# A nanobody interface on ribosomal protein bS6

The starting design was a nanobody modelled against the strands and adjoining loops of bacterial small ribosomal subunit protein bS6. All structures and outcomes described here are computational predictions, not laboratory measurements.

Target sequence: MRKYELMLILNPELGDAGAATLLAEVKTELEAVGTKIDKEDIWGVKDLAYKINNSKTGYYVLFNLSLEKGDFFAVTNHFNLKKDIWRNMFVRLED

Starting binder, numbered sequentially rather than by an antibody scheme: DVQLQASGGGSVQAGGSLRLSCVASQNISRFDLMGWYRQVPGSQRERVALILVTDARYAGSVEGRFTISRDNAKNSIYLQMNNLKPEDSAVYYCRALGDGAYWGQGTQVTVSS

Modelled complex:
Amino acid sequence: MRKYELMLILNPELGDAGAATLLAEVKTELEAVGTKIDKEDIWGVKDLAYKINNSKTGYYVLFNLSLEKGDFFAVTNHFNLKKDIWRNMFVRLED
Amino acid sequence: DVQLQASGGGSVQAGGSLRLSCVASQNISRFDLMGWYRQVPGSQRERVALILVTDARYAGSVEGRFTISRDNAKNSIYLQMNNLKPEDSAVYYCRALGDGAYWGQGTQVTVSS
């Protein structure tokens, strides 16, 4: 079982309720490719290092994930098409 | 590309302190998230402390003892580790996330009882 970290920066204008709706979609897509979600760490609206979409803030979420086989290419492509997902980054944690 | 250089590890008695440094080869203002992870041989890397622009988050096992800080002028982040315990012994890695994911080489911390 491979371990991963996923960082998301969402549109902060979604608010907590809008972010929760979008995160439910994200979790459904992760689970559809066989991903186990080990932890969801919602940080909320925080300052960005530099602007994204002319905003000084973003909505931060971190996931700890497990995946037995495969990769996240298809999921990444889907996330890149979602206008309210400003950044997504999967990083494999070394075992 | 981005290079991260971690330093400041060493040997210390339990209850002691160490300060880790991580210097980036590029302006760290470009990164949304930086942090410190640690790894004991045979285990996976675990998150220790993360820093955004100003906010920091800590693993529960180090909260109150460790402080992460950021100095954009020196392109550096630091980890002040106080009241060290033998279970803090590990290789410590710094990390930067932005338009890519980058790791530094590790620095060994050894805490003797």
């Amino acid at each position: 079982m491979r371990k991963y970290e996923l960082m998301l920066i969402l549109n902060p204008e979604l608010g907590d309720a809008g972010a929760a709706t979008l995160l439910a979609e994200v979790k459904t897509e992760l689970e559809a490719v066989g991903t186990k979600i080990d932890k969801e760490d919602i940080w909320g609206v925080k300052d960005l290092a530099y602007k994204i979409n002319n905003s000084k803030t973003g909505y931060y979420v971190l996931f700890n994930l497990s995946l037995e086989k495969g990769d996240f290419f298809a999921v990444t492509n889907h996330f890149n098409l979602k206008k309210d997902i400003w950044r997504n980054m999967f990083v494999r944690l070394e075992d | 590309d981005v290079q991260l250089q971690a330093s400041g590890g060493g040997s210390v008695q339990a209850g002691g302190s160490l300060r880790l440094s991580c210097v980036a080869s590029q302006n760290i203002s470009r990164f949304d998230l930086m942090g410190w992870y640690r790894q004991v041989p045979g285990s996976q890397r675990e998150r220790v402390a993360l820093i955004l622009v100003t906010d920091a988050r800590y693993a529960g096992s180090v909260e109150g003892r460790f402080t992460i800080s950021r100095d954009n002028a020196k392109n550096s982040i630091y980890l002040q580790m106080n009241n060290l315990k033998p279970e803090d012994s590990a290789v410590y890695y710094c990390r930067a996330l932005g338009d890519g994911a980058y790791w530094g080489q590790g620095t060994q911390v050894t805490v003797s009882s």

CDR1 lay against target M7, Y50, Y60, L62 and R87, CDR2 against target D41, W43, K46 and D47, and CDR3 against target E5 and V91. The framework also reached target E5, along with K3, N64 and E94. Each candidate introduced binder mutations into the parent sequence, the best design up to that point.

## CDR2 and the surface around target W43

The first candidate carried L52G, removing a CDR2 leucine that rested against target W43, K46 and Y60. The change did not appreciably alter predicted affinity, and the parent was kept. Glycine only grazed W43, suggesting that the leucine's contacts contributed little net benefit.

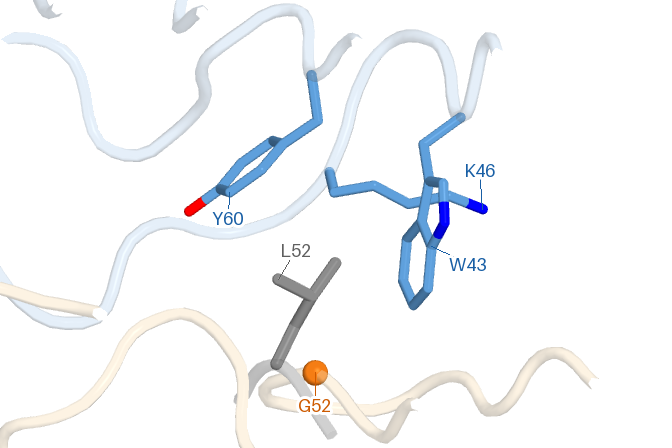
L52G beside target W43, K46 and Y60, with the old side chain gray, the new one orange and target residues blue. Throughout, dashed lines are the polar contacts of just the one model drawn; the description keeps to bonds found in a majority of the models.

The next combined S29W, L52F and G100M. Beside the leucine's contacts, S29 had brushed target A49 and Y50, and G100 target M89. For predicted binding, the combination was neutral and was set aside. Phenylalanine met the leucine's three partners, while tryptophan and methionine stayed peripheral, so the added bulk apparently found little new surface.

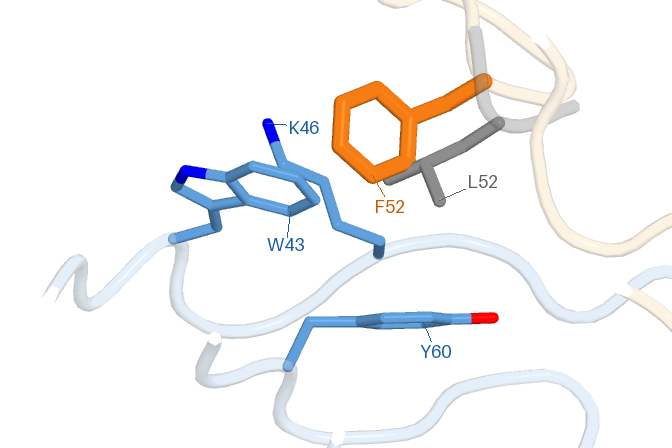
L52F with target W43, K46 and Y60.

S29R, R30S and R57K altered the peripheral serine, an arginine lying against target Y50, and another that paired with target D41 and touched W43. This binder was predicted to engage the target about as tightly as the parent, which remained. Lysine preserved both partners of position 57, plausibly because it also places a positive charge on a long chain. Positions 29 and 30 made only glancing contact.

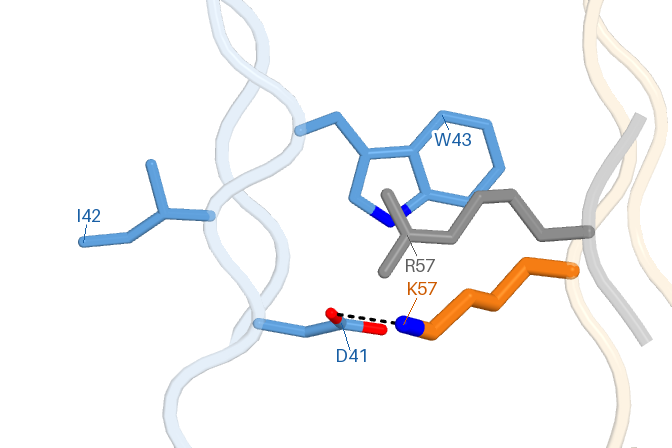
R57K with target D41, I42 and W43.

R30G, L33K and R57S replaced both arginines and a CDR1 leucine nestled against target M7 and L62. Predicted binding deteriorated, and the candidate was dropped. No reliable pose emerged. Placing a charge against hydrophobic residues or losing the D41 salt bridge could each have contributed.

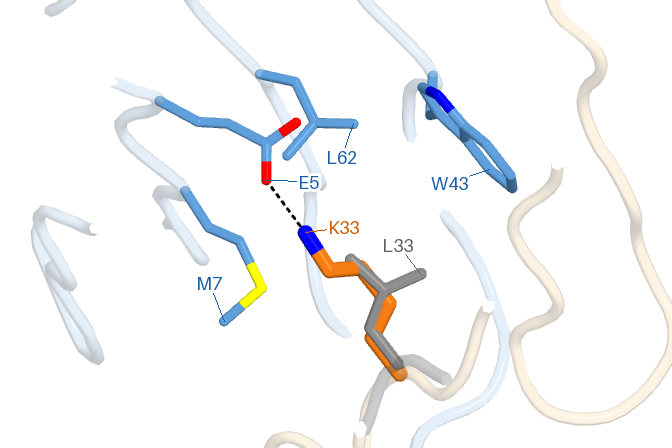
L33K with target E5, M7, W43 and L62.

L52Y, D55W and G98F put aromatics in place of the CDR2 leucine, an aspartate paired with target K46, and a glycine skimming target R87 and M89. The candidate greatly underperformed the parent in predicted binding and was discarded. Its placement was uncertain, leaving crowding and the loss of an ion pair as possible explanations.

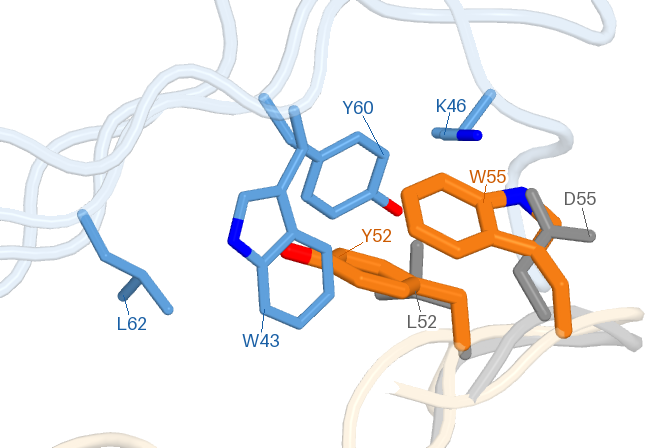
L52Y and D55W, laid onto the parent's pose, with target W43, K46, Y60 and L62.

L52Y was then paired with V53I, enlarging both the leucine beside target W43 and a valine touching target D47. The changes decreased predicted affinity and were not retained. Again no pose could be trusted. Since phenylalanine had been tolerated at 52, ring size alone seemed an insufficient explanation; the tyrosine hydroxyl or the larger residue at 53 may have fitted poorly.

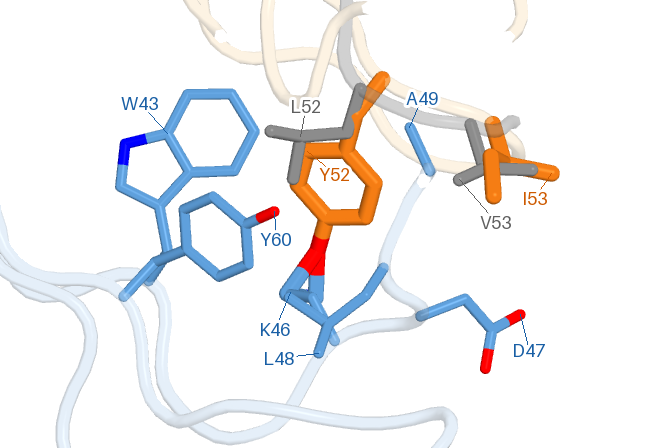
L52Y and V53I with target W43, K46, D47, L48, A49 and Y60.

## CDR1 and the target loop around Y50

One candidate joined D32H, L52G and G100Q. The aspartate had touched target Y60 and formed a salt bridge with R87, the leucine had covered W43, K46 and Y60, and the glycine had skimmed M89. For predicted binding, the combination was highly beneficial, and all three mutations entered the parent sequence.

Histidine settled among target I9, L48, A49, Y50 and Y60, hydrogen bonding to Y50 and the A49 backbone. A compact polar ring can offer both packing and hydrogen bonds in such a site. With L52G neutral alone and Q100 peripheral, histidine was the likeliest contributor, although it was not tested separately.

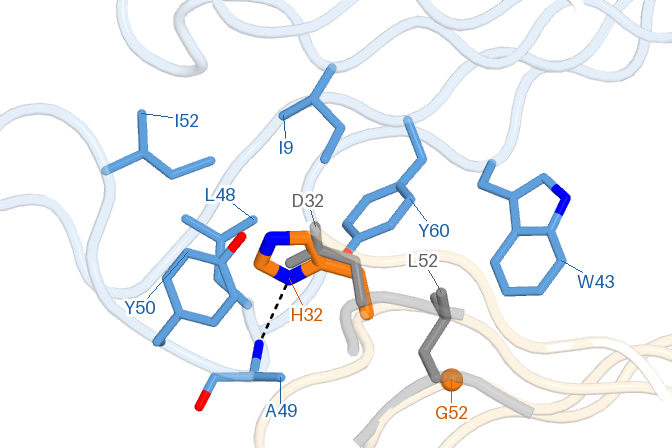
D32H and L52G with target I9, W43, L48, A49, Y50, I52 and Y60.

H32D and T54K exchanged that histidine for aspartate and replaced a threonine just reaching target D47. This binder was predicted to engage less tightly, so the parent stood. Aspartate recovered the R87 salt bridge and kept the A49 backbone bond, while lysine paired with D47. These ion pairs apparently could not compensate for the lost ring contacts.

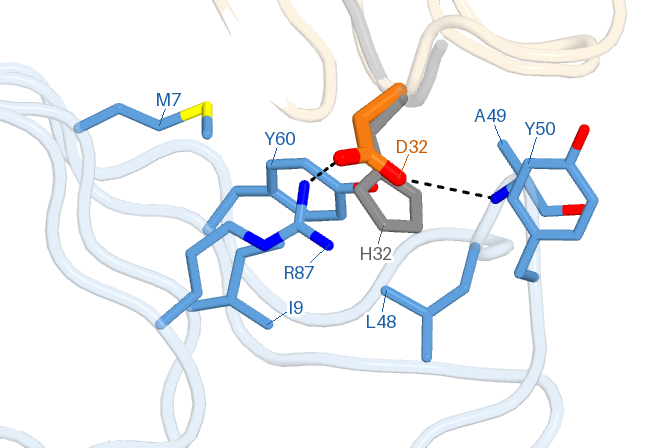
H32D with target M7, I9, L48, A49, Y50, Y60 and R87.

## The target strands from E5 and D41 to V91

L50R replaced a CDR2 leucine lying against target W43 and L62. Predicted binding improved, and this candidate became the parent. Arginine kept both contacts and added salt bridges to target E5 and D41. Its hydrocarbon stem probably stood in for leucine while its charged tip reached the acids.

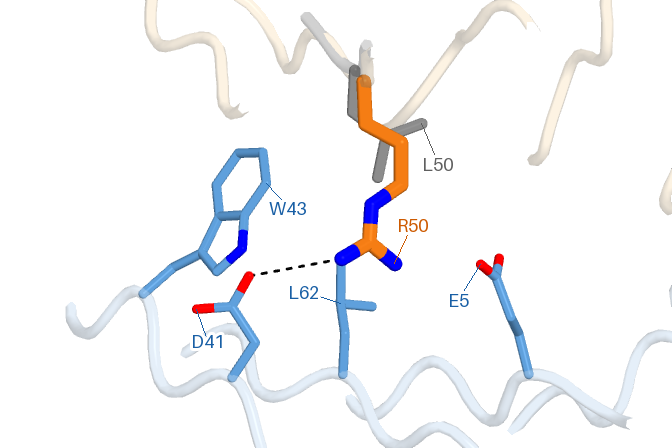
L50R with target E5, D41, W43 and L62.

R50L and G98Y together removed that doubly bridged arginine and replaced a CDR3 glycine grazing target Y50 and M89. The candidate outperformed the parent in predicted binding and succeeded it. Leucine touched only W43, but tyrosine spread across target R87, N88 and M89. Binder R45 also gained a backbone hydrogen bond to target L93 and a salt bridge to D95. Because this sequence differed from the earlier L50 parent only by G98Y, the gain could be assigned to tyrosine, probably through the surface it covered.

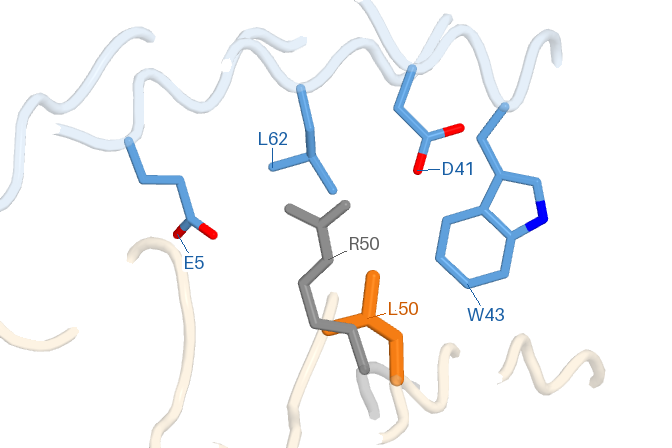
R50L with target E5, D41, W43 and L62.

R95I replaced a CDR3 arginine that paired with target E5 and leaned on V91. The change sharply decreased predicted affinity and was rejected. Isoleucine hardly reached V91, and hydrogen bonds from binder R47 to target N64 and from binder W103 to the target R92 backbone disappeared. Arginine's charge and reach probably anchored this region.

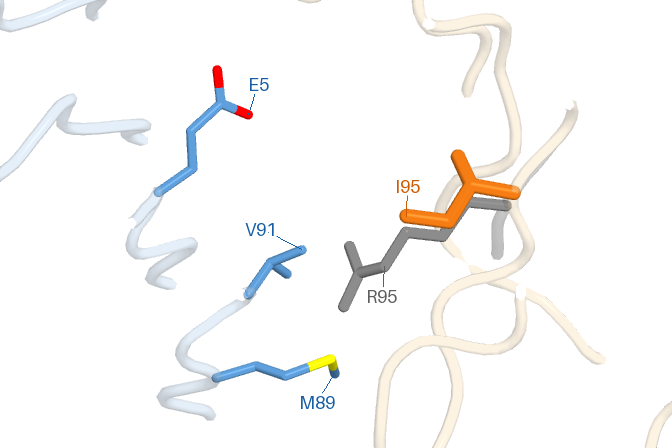
R95I with target E5, M89 and V91.

## CDR1 and its neighbouring loops

R30W altered an arginine that by now only brushed target A49 and Y50. For predicted binding it was strongly detrimental, and the parent was kept. Tryptophan remained equally peripheral, while binder Y98 lost target R87 and gained Y50, and binder W103 lost its bond to target R92. The local contacts did not explain the decline, though an indirect shift may have contributed.

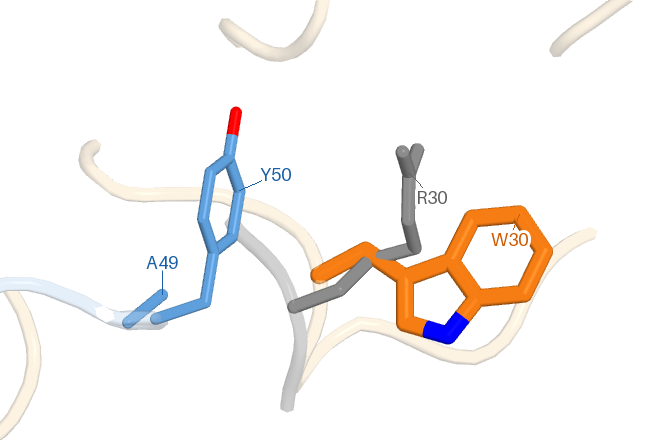
R30W with target A49 and Y50.

S29W, H32W and R57N replaced a serine near target A49, the histidine seated against the target loop, and the arginine paired with target D41. This binder was predicted to engage far less tightly and was discarded. W32 made extensive contacts, newly including target M7, I52 and R87, but lacked the A49 backbone bond and the Y60 contact. N57 kept target W43 but lost the salt bridge. Either polar loss may have outweighed the added bulk.

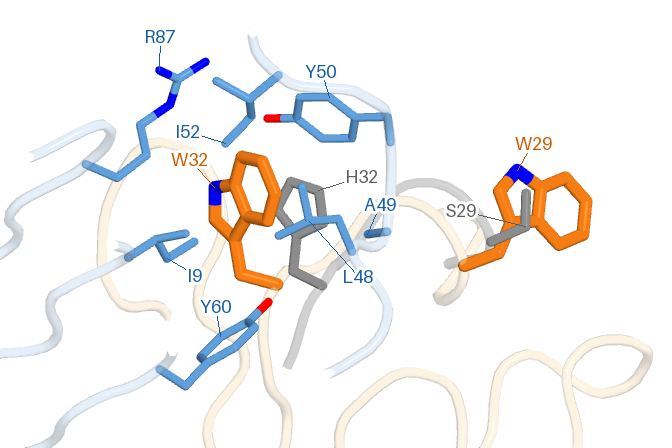
H32W and S29W with target I9, L48, A49, Y50, I52, Y60 and R87.

H32I and D55K removed the hydrogen-bonding histidine and reversed the charge paired with target K46. Predicted binding deteriorated greatly, leaving the parent in place. No dependable pose was obtained. Isoleucine's side chain cannot hydrogen bond, and lysine might repel K46, but these effects could not be separated.

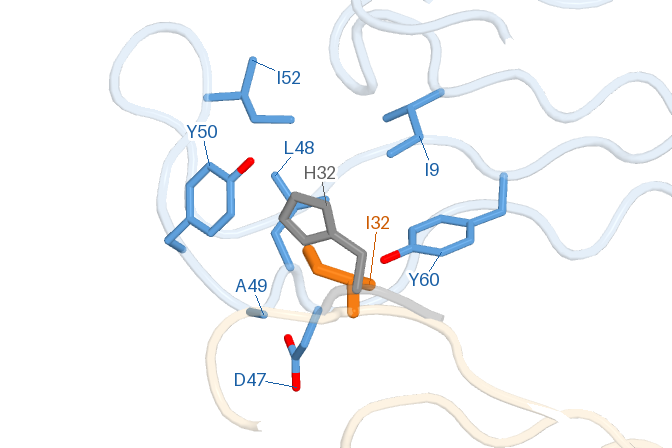
H32I, laid onto the parent's pose, with target I9, D47, L48, A49, Y50, I52 and Y60.

H32D and Y98G removed the rings lying against the target's Y50 loop and its R87–M89 stretch. The candidate fell far below the parent in predicted binding and was dropped. Aspartate retained only target Y60 and gained the R87 salt bridge, glycine made slight contact, and binder R45 lost its backbone bond to target L93. Two packing sites had probably been emptied together.

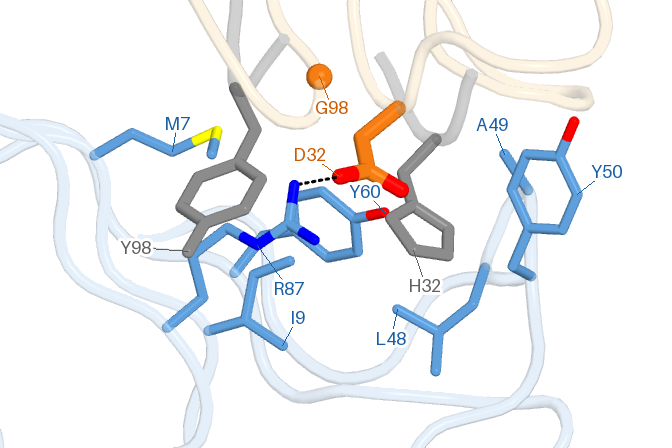
H32D and Y98G with target M7, I9, L48, A49, Y50, Y60 and R87.

L33R and Y98N replaced a leucine now touching target W43 and Y60, and the tyrosine covering R87–M89. The changes greatly decreased predicted affinity and were not kept. Arginine retained only W43, asparagine lay loosely near target M7, I9, A49 and Y50, and the salt bridges to target K46 and D95 vanished. Weaker hydrophobic packing may have let the binder shift.

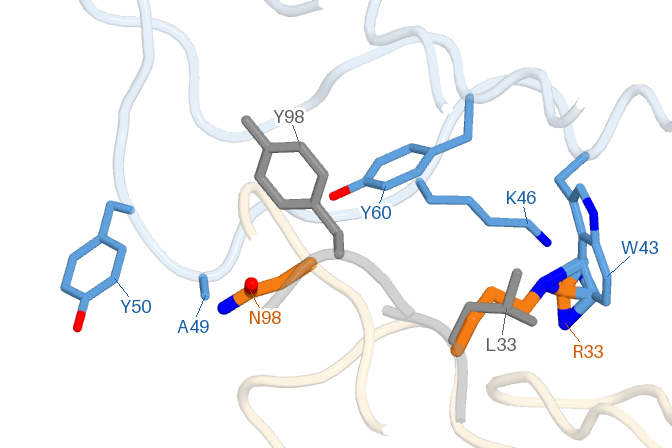
Y98N and L33R with target W43, K46, A49, Y50 and Y60, the parent laid onto the new pose.

## The interface as a whole

The best design carried D32H, L52G, G98Y and G100Q. It had a confidently modelled interface and was predicted to bind far better than the starting design.

Final binder: DVQLQASGGGSVQAGGSLRLSCVASQNISRFHLMGWYRQVPGSQRERVALIGVTDARYAGSVEGRFTISRDNAKNSIYLQMNNLKPEDSAVYYCRALYDQAYWGQGTQVTVSS

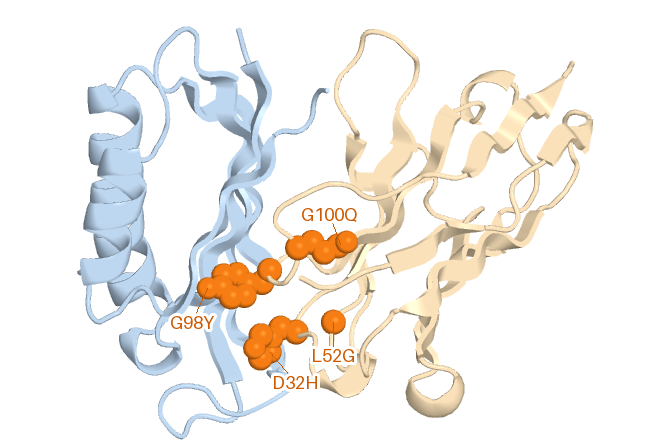
The final complex, with the target pale blue, the binder pale orange and side chains differing from the start as orange spheres.

The predictions favored two rings on the binder: histidine at 32, fitting among target I9, L48, A49, Y50 and Y60 with a backbone hydrogen bond, and tyrosine at 98, covering target R87–M89. They also favored arginine at binder 95 opposite target E5. Arginine at binder 50 helped, but was never combined with Y98.

Evidence from combined mutations supported leucine at binder 33, aspartate at 55 facing target K46, and a positive residue at 57 facing target D41. Binder 52 needed no side chain. The predictions argued against tryptophan at 30 and isoleucine at 95 and, less directly, against tyrosine at 52, a positive charge at 33, or replacing either ring.